Client: The target is a BrnT family toxin: MAIVFDPEKNAHNIATRGISFEEAAAFDWSASSIGRDLRRDYGEDRYIAVGPIRDRLHVLVFTIRGADIRVISLRRANDREQAAHAEKARPLSDR
The starting design is an antibody Fv: VH: QVQLVQSGAEVKKPGSSVKVSCKASGYTSNEYLFSWVRQAPGQGLEYLGYIMPLFDYINYNDKFKGRVTITADKSTSTAYMELSSLRSEDTAVYYCARHRLFTPDSGLSVWGQGTMVTVSS VL: DVVMTQSPLSLPVTLGQPASISCRSSQSLLQSNGDNKLYWFQQRPGQSPRRLIYKASNRDSGVPDRFSGSGSGTDFTLKISRVEAEDVGVYYCMQDVEAPFTFGQGTKLEIK

Folding the sequences together gives this model.
């Protein structure tokens, strides 16, 4: 599975957060929680995954294209999200 | 090595439905993509759709949307494909194929033995 | 849909001679990470397809080194350096850059 993205969105994420979407290639899916992103009607299915990249928990927003993941957003998890992940909370949409 | 074992051959009447199963040998995680592909006698390969159980994500080929239902049972490592409103042109061998997500060697690495579905009056 | 076009569709080959199969796609299969999302499968008579090559040029485990894949973008080639009797069958290229995944028409390799 490959990571793909819009270069302009990646440049914005680097400028605002210091994180390249390329780092999503190191996302640990086996240690992640995954749910549908139902915050809006995006006209496509979007997903939110909370999981580690190396030693730091991240929040990854993505869609699926072909057999690959298209990254929309990538940021470090905040303290609340880290605490919730440690307690193995289910994704909001996984009910 | 992982093997995919499919349900046995079926003979069906036009207008009915068929459900084909595909079980992975041994225990596996939900970190796989399962694809369904068919091949009419003497013809090439035609893609039906896939399921990614990890993401609860299903993609159907629009040609078959509305007639094909793809599901998976994570507890048994089994994928299913159901084709409804069968026609004689649906006569084919139906294959499941799978690969691991999150590895460099993506793309339909393991295939089932195929399930012959014959639709005739 | 991404259209995959194989050439030739029928390939009679003398035993021990090389064979070459072309596959062209209607759009680039090259991803931003440098991967070509192109795969080669072999289907021997009466058998399921078997993957030979993934990501254009990588041989699967157990595939003889007489098989090689090459190409990038929209033009790809499968080569067999010396055809053996066991190589008889139909060869397909496939892409997974966009759904639905699509196959070429197949190339039937026969010993003449």
How does it sit?

Consultant: Every structure and effect on binding here is computed from a predicted interface, not measured. H: and L: mark the binder's heavy and light chains, target residues have no prefix, and numbering is sequential along each chain.

In CDR-H2, H:Phe55 lies against a hydrophobic patch of Met1, Trp29, Ile34, Phe62 and Ile64. H:Phe102 in CDR-H3 also meets Met1 and Trp29. L:Phe101 rests on the Gly66–Ala67 loop, whose backbone hydrogen-bonds to H:Tyr50 and L:Asp96, while L:Gln31 and L:Lys37 engage Asp68.

Client: The first trial combines H:Phe55 to Leu, L:Ser32 to Leu and L:Phe101 to Arg. Is this variant a weaker or stronger partner?

Consultant: Much weaker, the prediction suggests. No reliable pose emerges, so the new contacts are unknown. L:Ser32 only grazes the target, making the two lost aromatic rings likelier causes, though no edit is isolated.

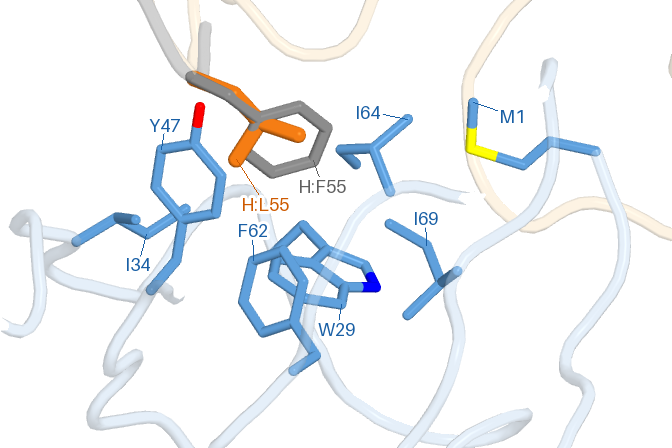
H:Phe55 to Leu, with the old side chain gray, the new one orange, and target residues including Trp29, Ile34 and Phe62 blue. Throughout, dashed lines are the polar contacts of just the one model drawn; only those that persist from model to model count as bonds in the text.

Client: Tell me what H:Met52 to Leu does to affinity.

Consultant: It leaves predicted affinity about unchanged. Leucine keeps Met1 and Ile64 but loses Ala67, and H:Phe102 slips off Met1. Either hydrophobic side chain seems adequate, and the working design keeps methionine.

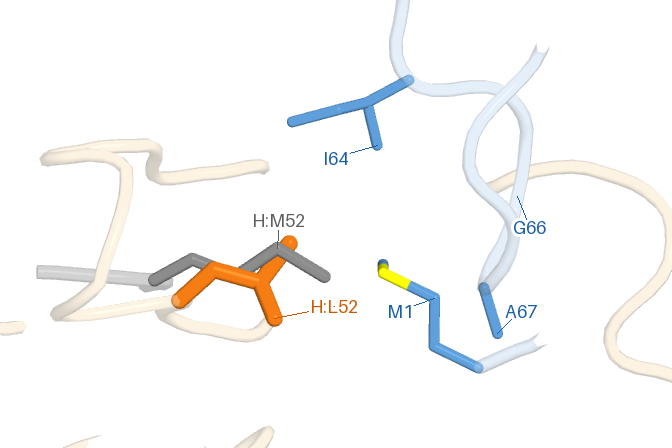
H:Met52 to Leu, beside Met1, Ile64 and Ala67.

Client: Give me a call on H:Tyr57 to His: keep, cut, or indifferent?

Consultant: Keep; modelled binding improves. Tyrosine at this CDR-H2 position touches only Ile64. Histidine retains that contact, rests against Tyr47 and hydrogen-bonds to it, so the smaller polar ring probably fits these strands better.

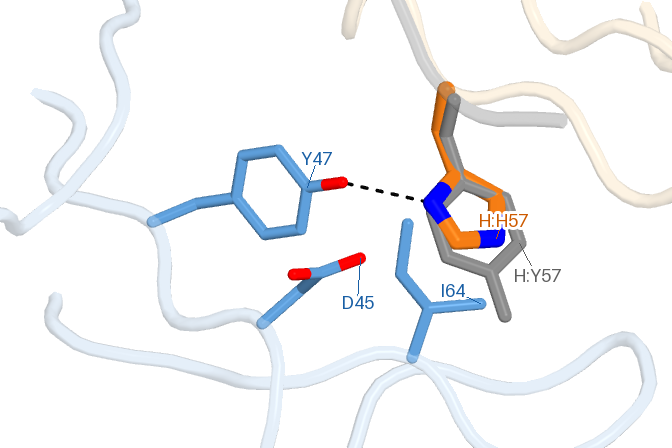
H:Tyr57 to His, beside Asp45, Tyr47 and Ile64.

Client: Does H:Leu101 to Gly improve complementarity?

Consultant: No, predicted binding is essentially unchanged, and leucine stays. Its packing against Met1 dwindles to a glancing touch with glycine, suggesting that this CDR-H3 side chain contributes little.

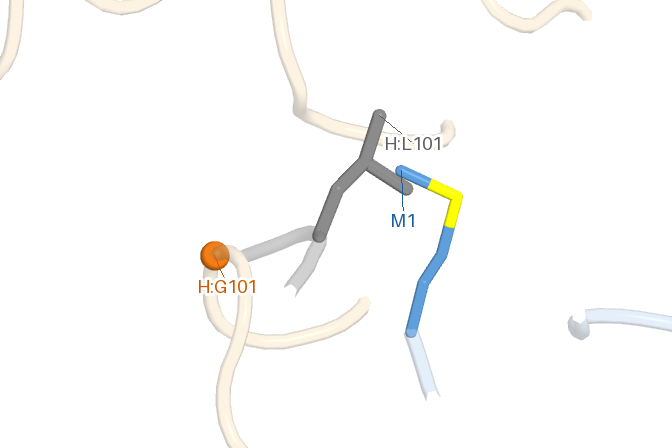
H:Leu101 to Gly, beside Met1.

Client: Say what L:Phe101 to Met does to the interaction.

Consultant: It greatly loosens the modelled interaction, so phenylalanine stays. Methionine finds no lasting hold on Gly66 or Ala67, and L:Asp96 loses its packing and backbone hydrogen bond with Ala67. The flat ring probably seats this target loop against CDR-L3 as a flexible chain cannot.

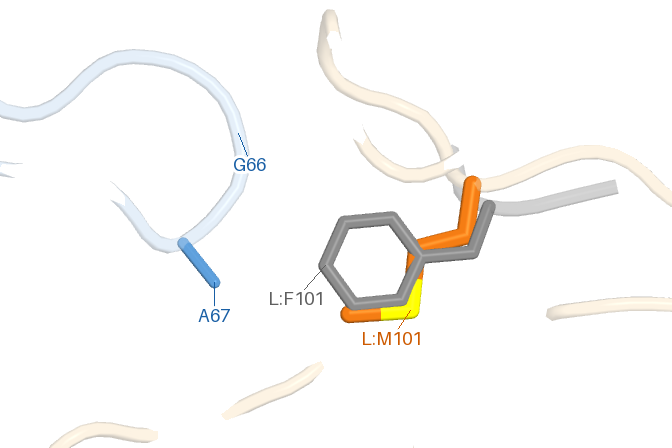
L:Phe101 to Met, beside Gly66 and Ala67.

Client: Does H:Leu54 to Ile make a weaker or stronger partner?

Consultant: Stronger, by prediction, and it joins the working design. In this background leucine touches Trp29 and Ile34, whereas isoleucine touches only Ile34. The contacts don't explain the gain.

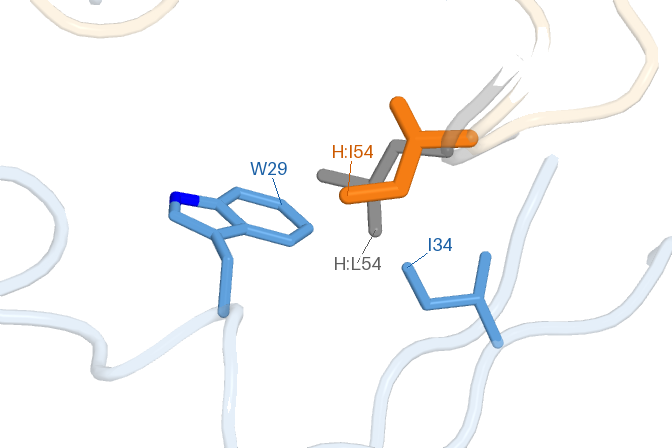
H:Leu54 to Ile, beside Trp29 and Ile34.

Client: Tell me what H:Leu33 to Ile, H:His57 to Tyr and L:Gln31 to His together do to affinity.

Consultant: They lower predicted affinity sharply, and none is kept. H:Ile33 in CDR-H1 loses Ala67, and H:Tyr57 gives up Tyr47. L:His31 preserves the Val4 contact and Asp68 hydrogen bond while adding packing on Ala2 and Asp68. However, the L:Lys37 salt bridge to Asp68 disappears, as does the L:Asp96 backbone bond. Undoing the earlier histidine gain plausibly contributes, but the blame can't be divided.

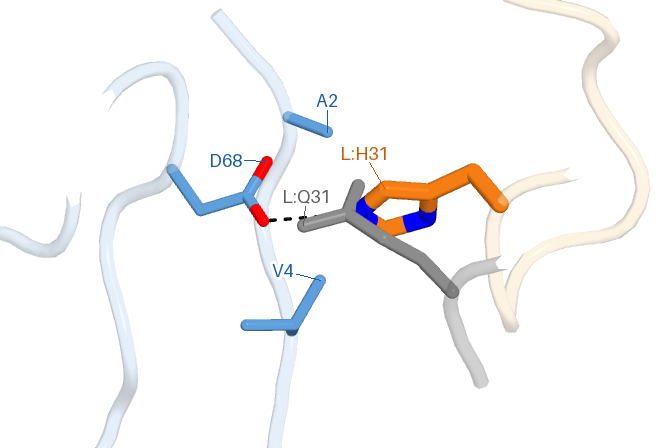
L:Gln31 to His, beside Ala2, Val4 and Asp68.

Client: Your call on H:Phe34 to Asn, H:Ile54 to Leu and H:Leu101 to Gly together: keep, cut, or indifferent?

Consultant: Keep all three; computed binding improves. H:Gly101 trades packing on Met1 for a hydrogen bond between their backbones, and H:Leu54 regains Trp29. Neither H:Phe34 nor H:Asn34 holds a target contact. Elsewhere, H:Glu31 gains Trp29, H:Leu33 gains Met1 and H:His99 gains Ala67, while H:Phe55 leaves Met1. The loops may be settling differently together; since glycine alone is neutral in the earlier trial, the credit goes to the combination.

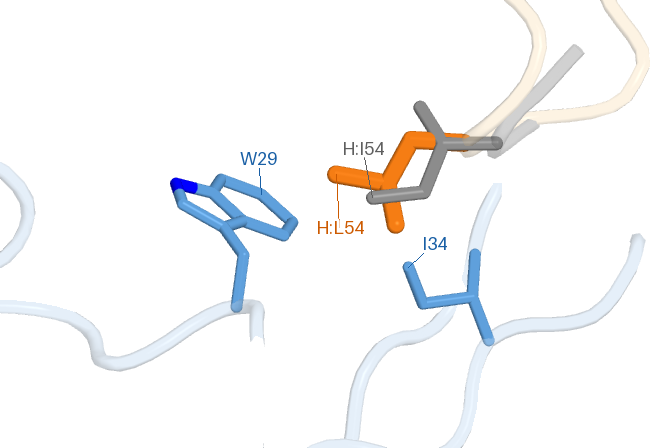
H:Ile54 to Leu, beside Trp29 and Ile34.

Client: Does H:Leu33 to Gly improve complementarity?

Consultant: No, predicted binding worsens greatly, so leucine stays. It spans Met1 and Ala67, and glycine holds neither. H:Glu31, H:His99 and H:Phe102 also lose contacts, suggesting that leucine supports the surrounding packing.

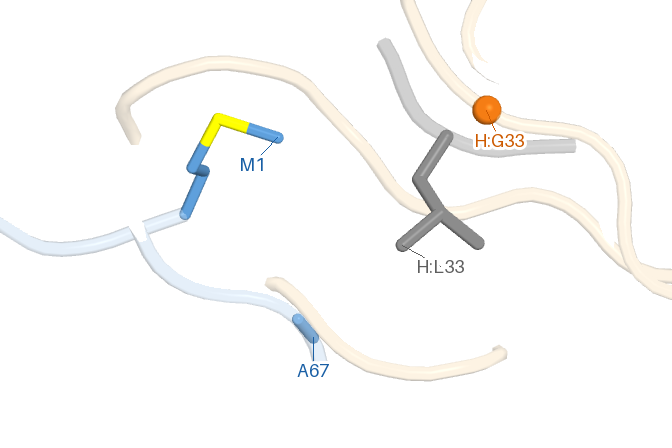
H:Leu33 to Gly, beside Met1 and Ala67.

Client: Say what H:Leu33 to Ile, H:Asp56 to Gly and L:Phe101 to Thr do to the interaction.

Consultant: They loosen it severely in the model and are dropped. H:Ile33 loses Met1 and merely brushes Ala67, while H:Gly56, like the aspartate, hardly reaches Arg36. L:Thr101 lets go of Gly66 and Ala67, and the hydrogen bonds from H:Tyr50 and H:Gly101 to the target backbone vanish. The missing ring is a plausible cause, given the methionine trial, but is not isolated here.

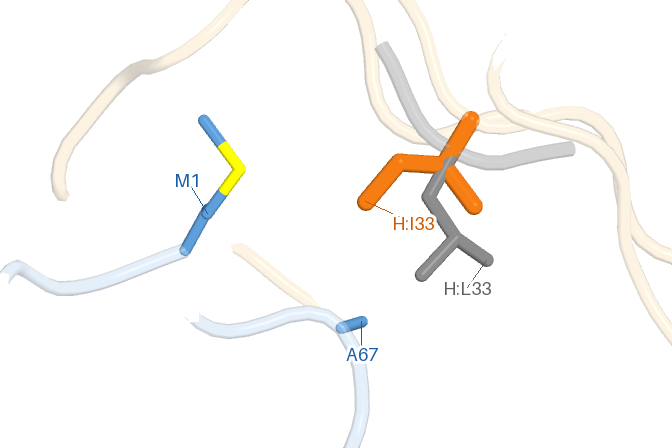
H:Leu33 to Ile, beside Met1 and Ala67.

Client: On the present working design, does H:Leu54 to Ile make a weaker or stronger partner?

Consultant: Apparently neither, by prediction, so leucine stays. This time isoleucine keeps Trp29 and loses Ile34. Its earlier advantage seems to depend on the surrounding residues.

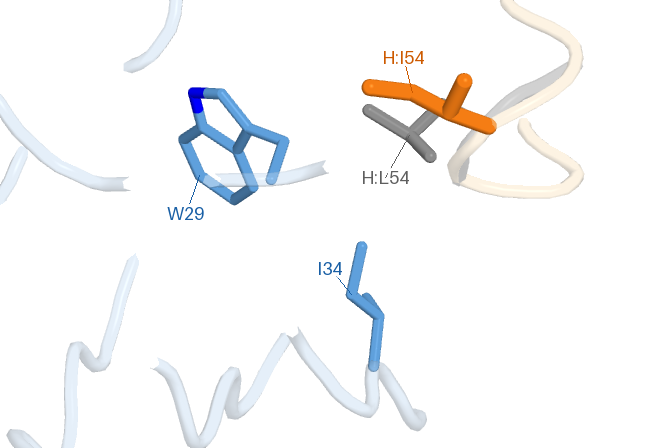
H:Leu54 to Ile, beside Trp29 and Ile34.

Client: Tell me what H:His57 to Ile, L:Gln31 to Glu and L:Phe101 to His do to affinity.

Consultant: They lower expected affinity steeply and are discarded. There is no dependable pose to inspect. On chemistry alone, isoleucine cannot keep the side-chain hydrogen bond to Tyr47, glutamate may repel Asp68, and histidine offers Gly66 and Ala67 a smaller, more polar ring.

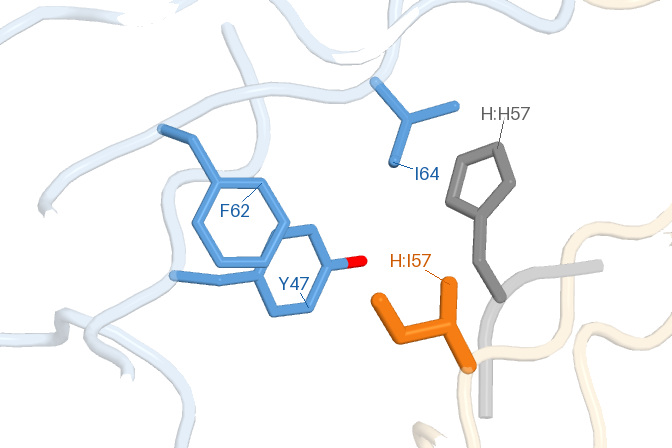
H:His57 to Ile, beside Tyr47, Phe62 and Ile64.

Client: And H:His57 to Val: keep, cut, or indifferent?

Consultant: Cut; predicted binding worsens. Valine still touches Tyr47 and Ile64 but lacks the hydrogen bond, and L:Glu98 loses its salt bridge with Arg65. Tyrosine also misses that hydrogen bond, which suggests it underlies histidine's advantage.

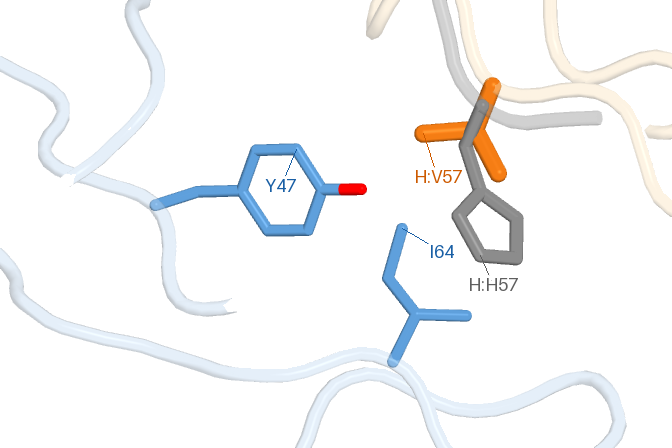
H:His57 to Val, beside Tyr47 and Ile64.

Client: Does H:Glu31 to Asp improve complementarity?

Consultant: No, computed binding is about level, and glutamate stays. The shorter aspartate leaves Trp29 and only skims Met1. H:Phe102 loses Ala2 while H:Phe55 gains Tyr47, so the changes may offset each other.

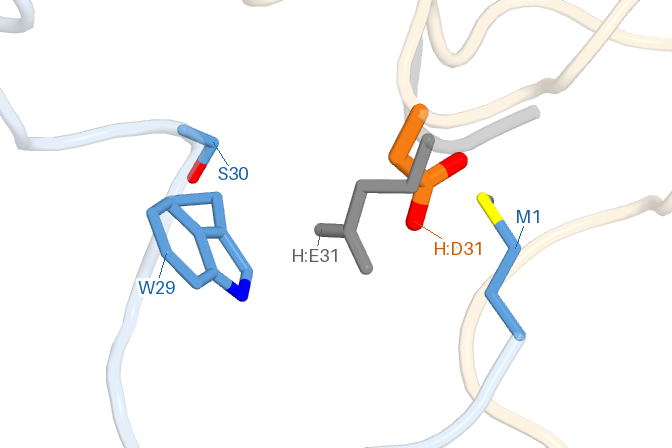
H:Glu31 to Asp, beside Met1, Trp29 and Ser30.

Client: Say what H:Phe102 to Leu does to the interaction.

Consultant: It loosens the predicted interaction, so phenylalanine stays. The ring reaches Met1, Ala2, Ile3, Trp29 and Ile69, while leucine keeps only Met1 and Trp29. A new backbone hydrogen bond between H:Thr103 and Met1 apparently cannot make up for the lost hydrophobic coverage.

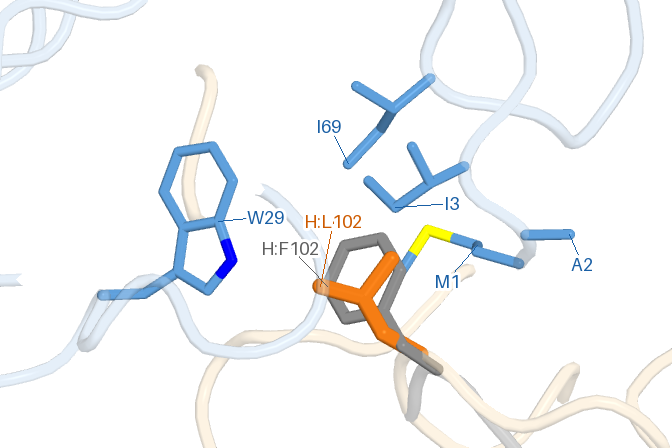
H:Phe102 to Leu, beside Met1, Ala2, Ile3, Trp29 and Ile69.

Client: Which design comes out best overall?

Consultant: The one carrying H:Phe34 to Asn, H:Tyr57 to His and H:Leu101 to Gly. It is predicted to bind far better than the start, with a confidently modelled interface: VH: QVQLVQSGAEVKKPGSSVKVSCKASGYTSNEYLNSWVRQAPGQGLEYLGYIMPLFDHINYNDKFKGRVTITADKSTSTAYMELSSLRSEDTAVYYCARHRGFTPDSGLSVWGQGTMVTVSS VL: DVVMTQSPLSLPVTLGQPASISCRSSQSLLQSNGDNKLYWFQQRPGQSPRRLIYKASNRDSGVPDRFSGSGSGTDFTLKISRVEAEDVGVYYCMQDVEAPFTFGQGTKLEIK

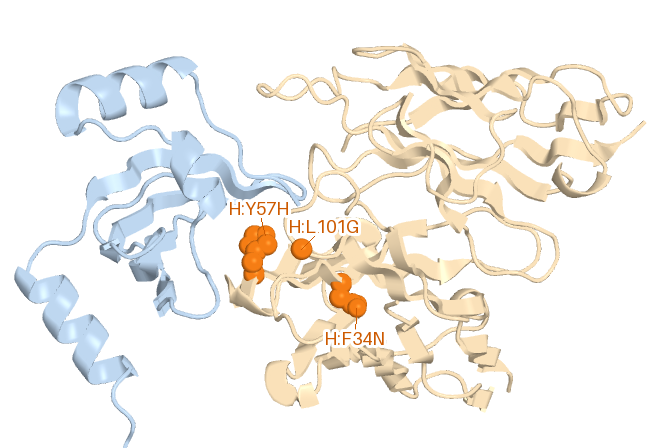
The whole final complex, with the target pale blue, the binder pale orange and side chains that differ from the start as orange spheres.

Client: What does this target want from a binder?

Consultant: The predictions favor broad hydrophobic cover over its N-terminus, Trp29 and the adjoining strands, supplied by H:Phe102 and probably H:Phe55, with H:Leu33 bridging Met1 and Ala67. They favor the flat ring of L:Phe101 against Gly66 and Ala67, and a compact hydrogen-bonding partner for Tyr47 in H:His57. The best model also has a backbone bond from H:Gly101 to Met1, and salt bridges from L:Lys37 to Asp68 and L:Glu98 to Arg65.

Similar side chains appear tolerated at H:Glu31, H:Met52 and H:Leu54. The predictions argue against stripping the side chain from H:Leu33, shrinking H:Phe102 or making H:His57 purely hydrophobic, and every trial that replaces L:Phe101 fares far worse.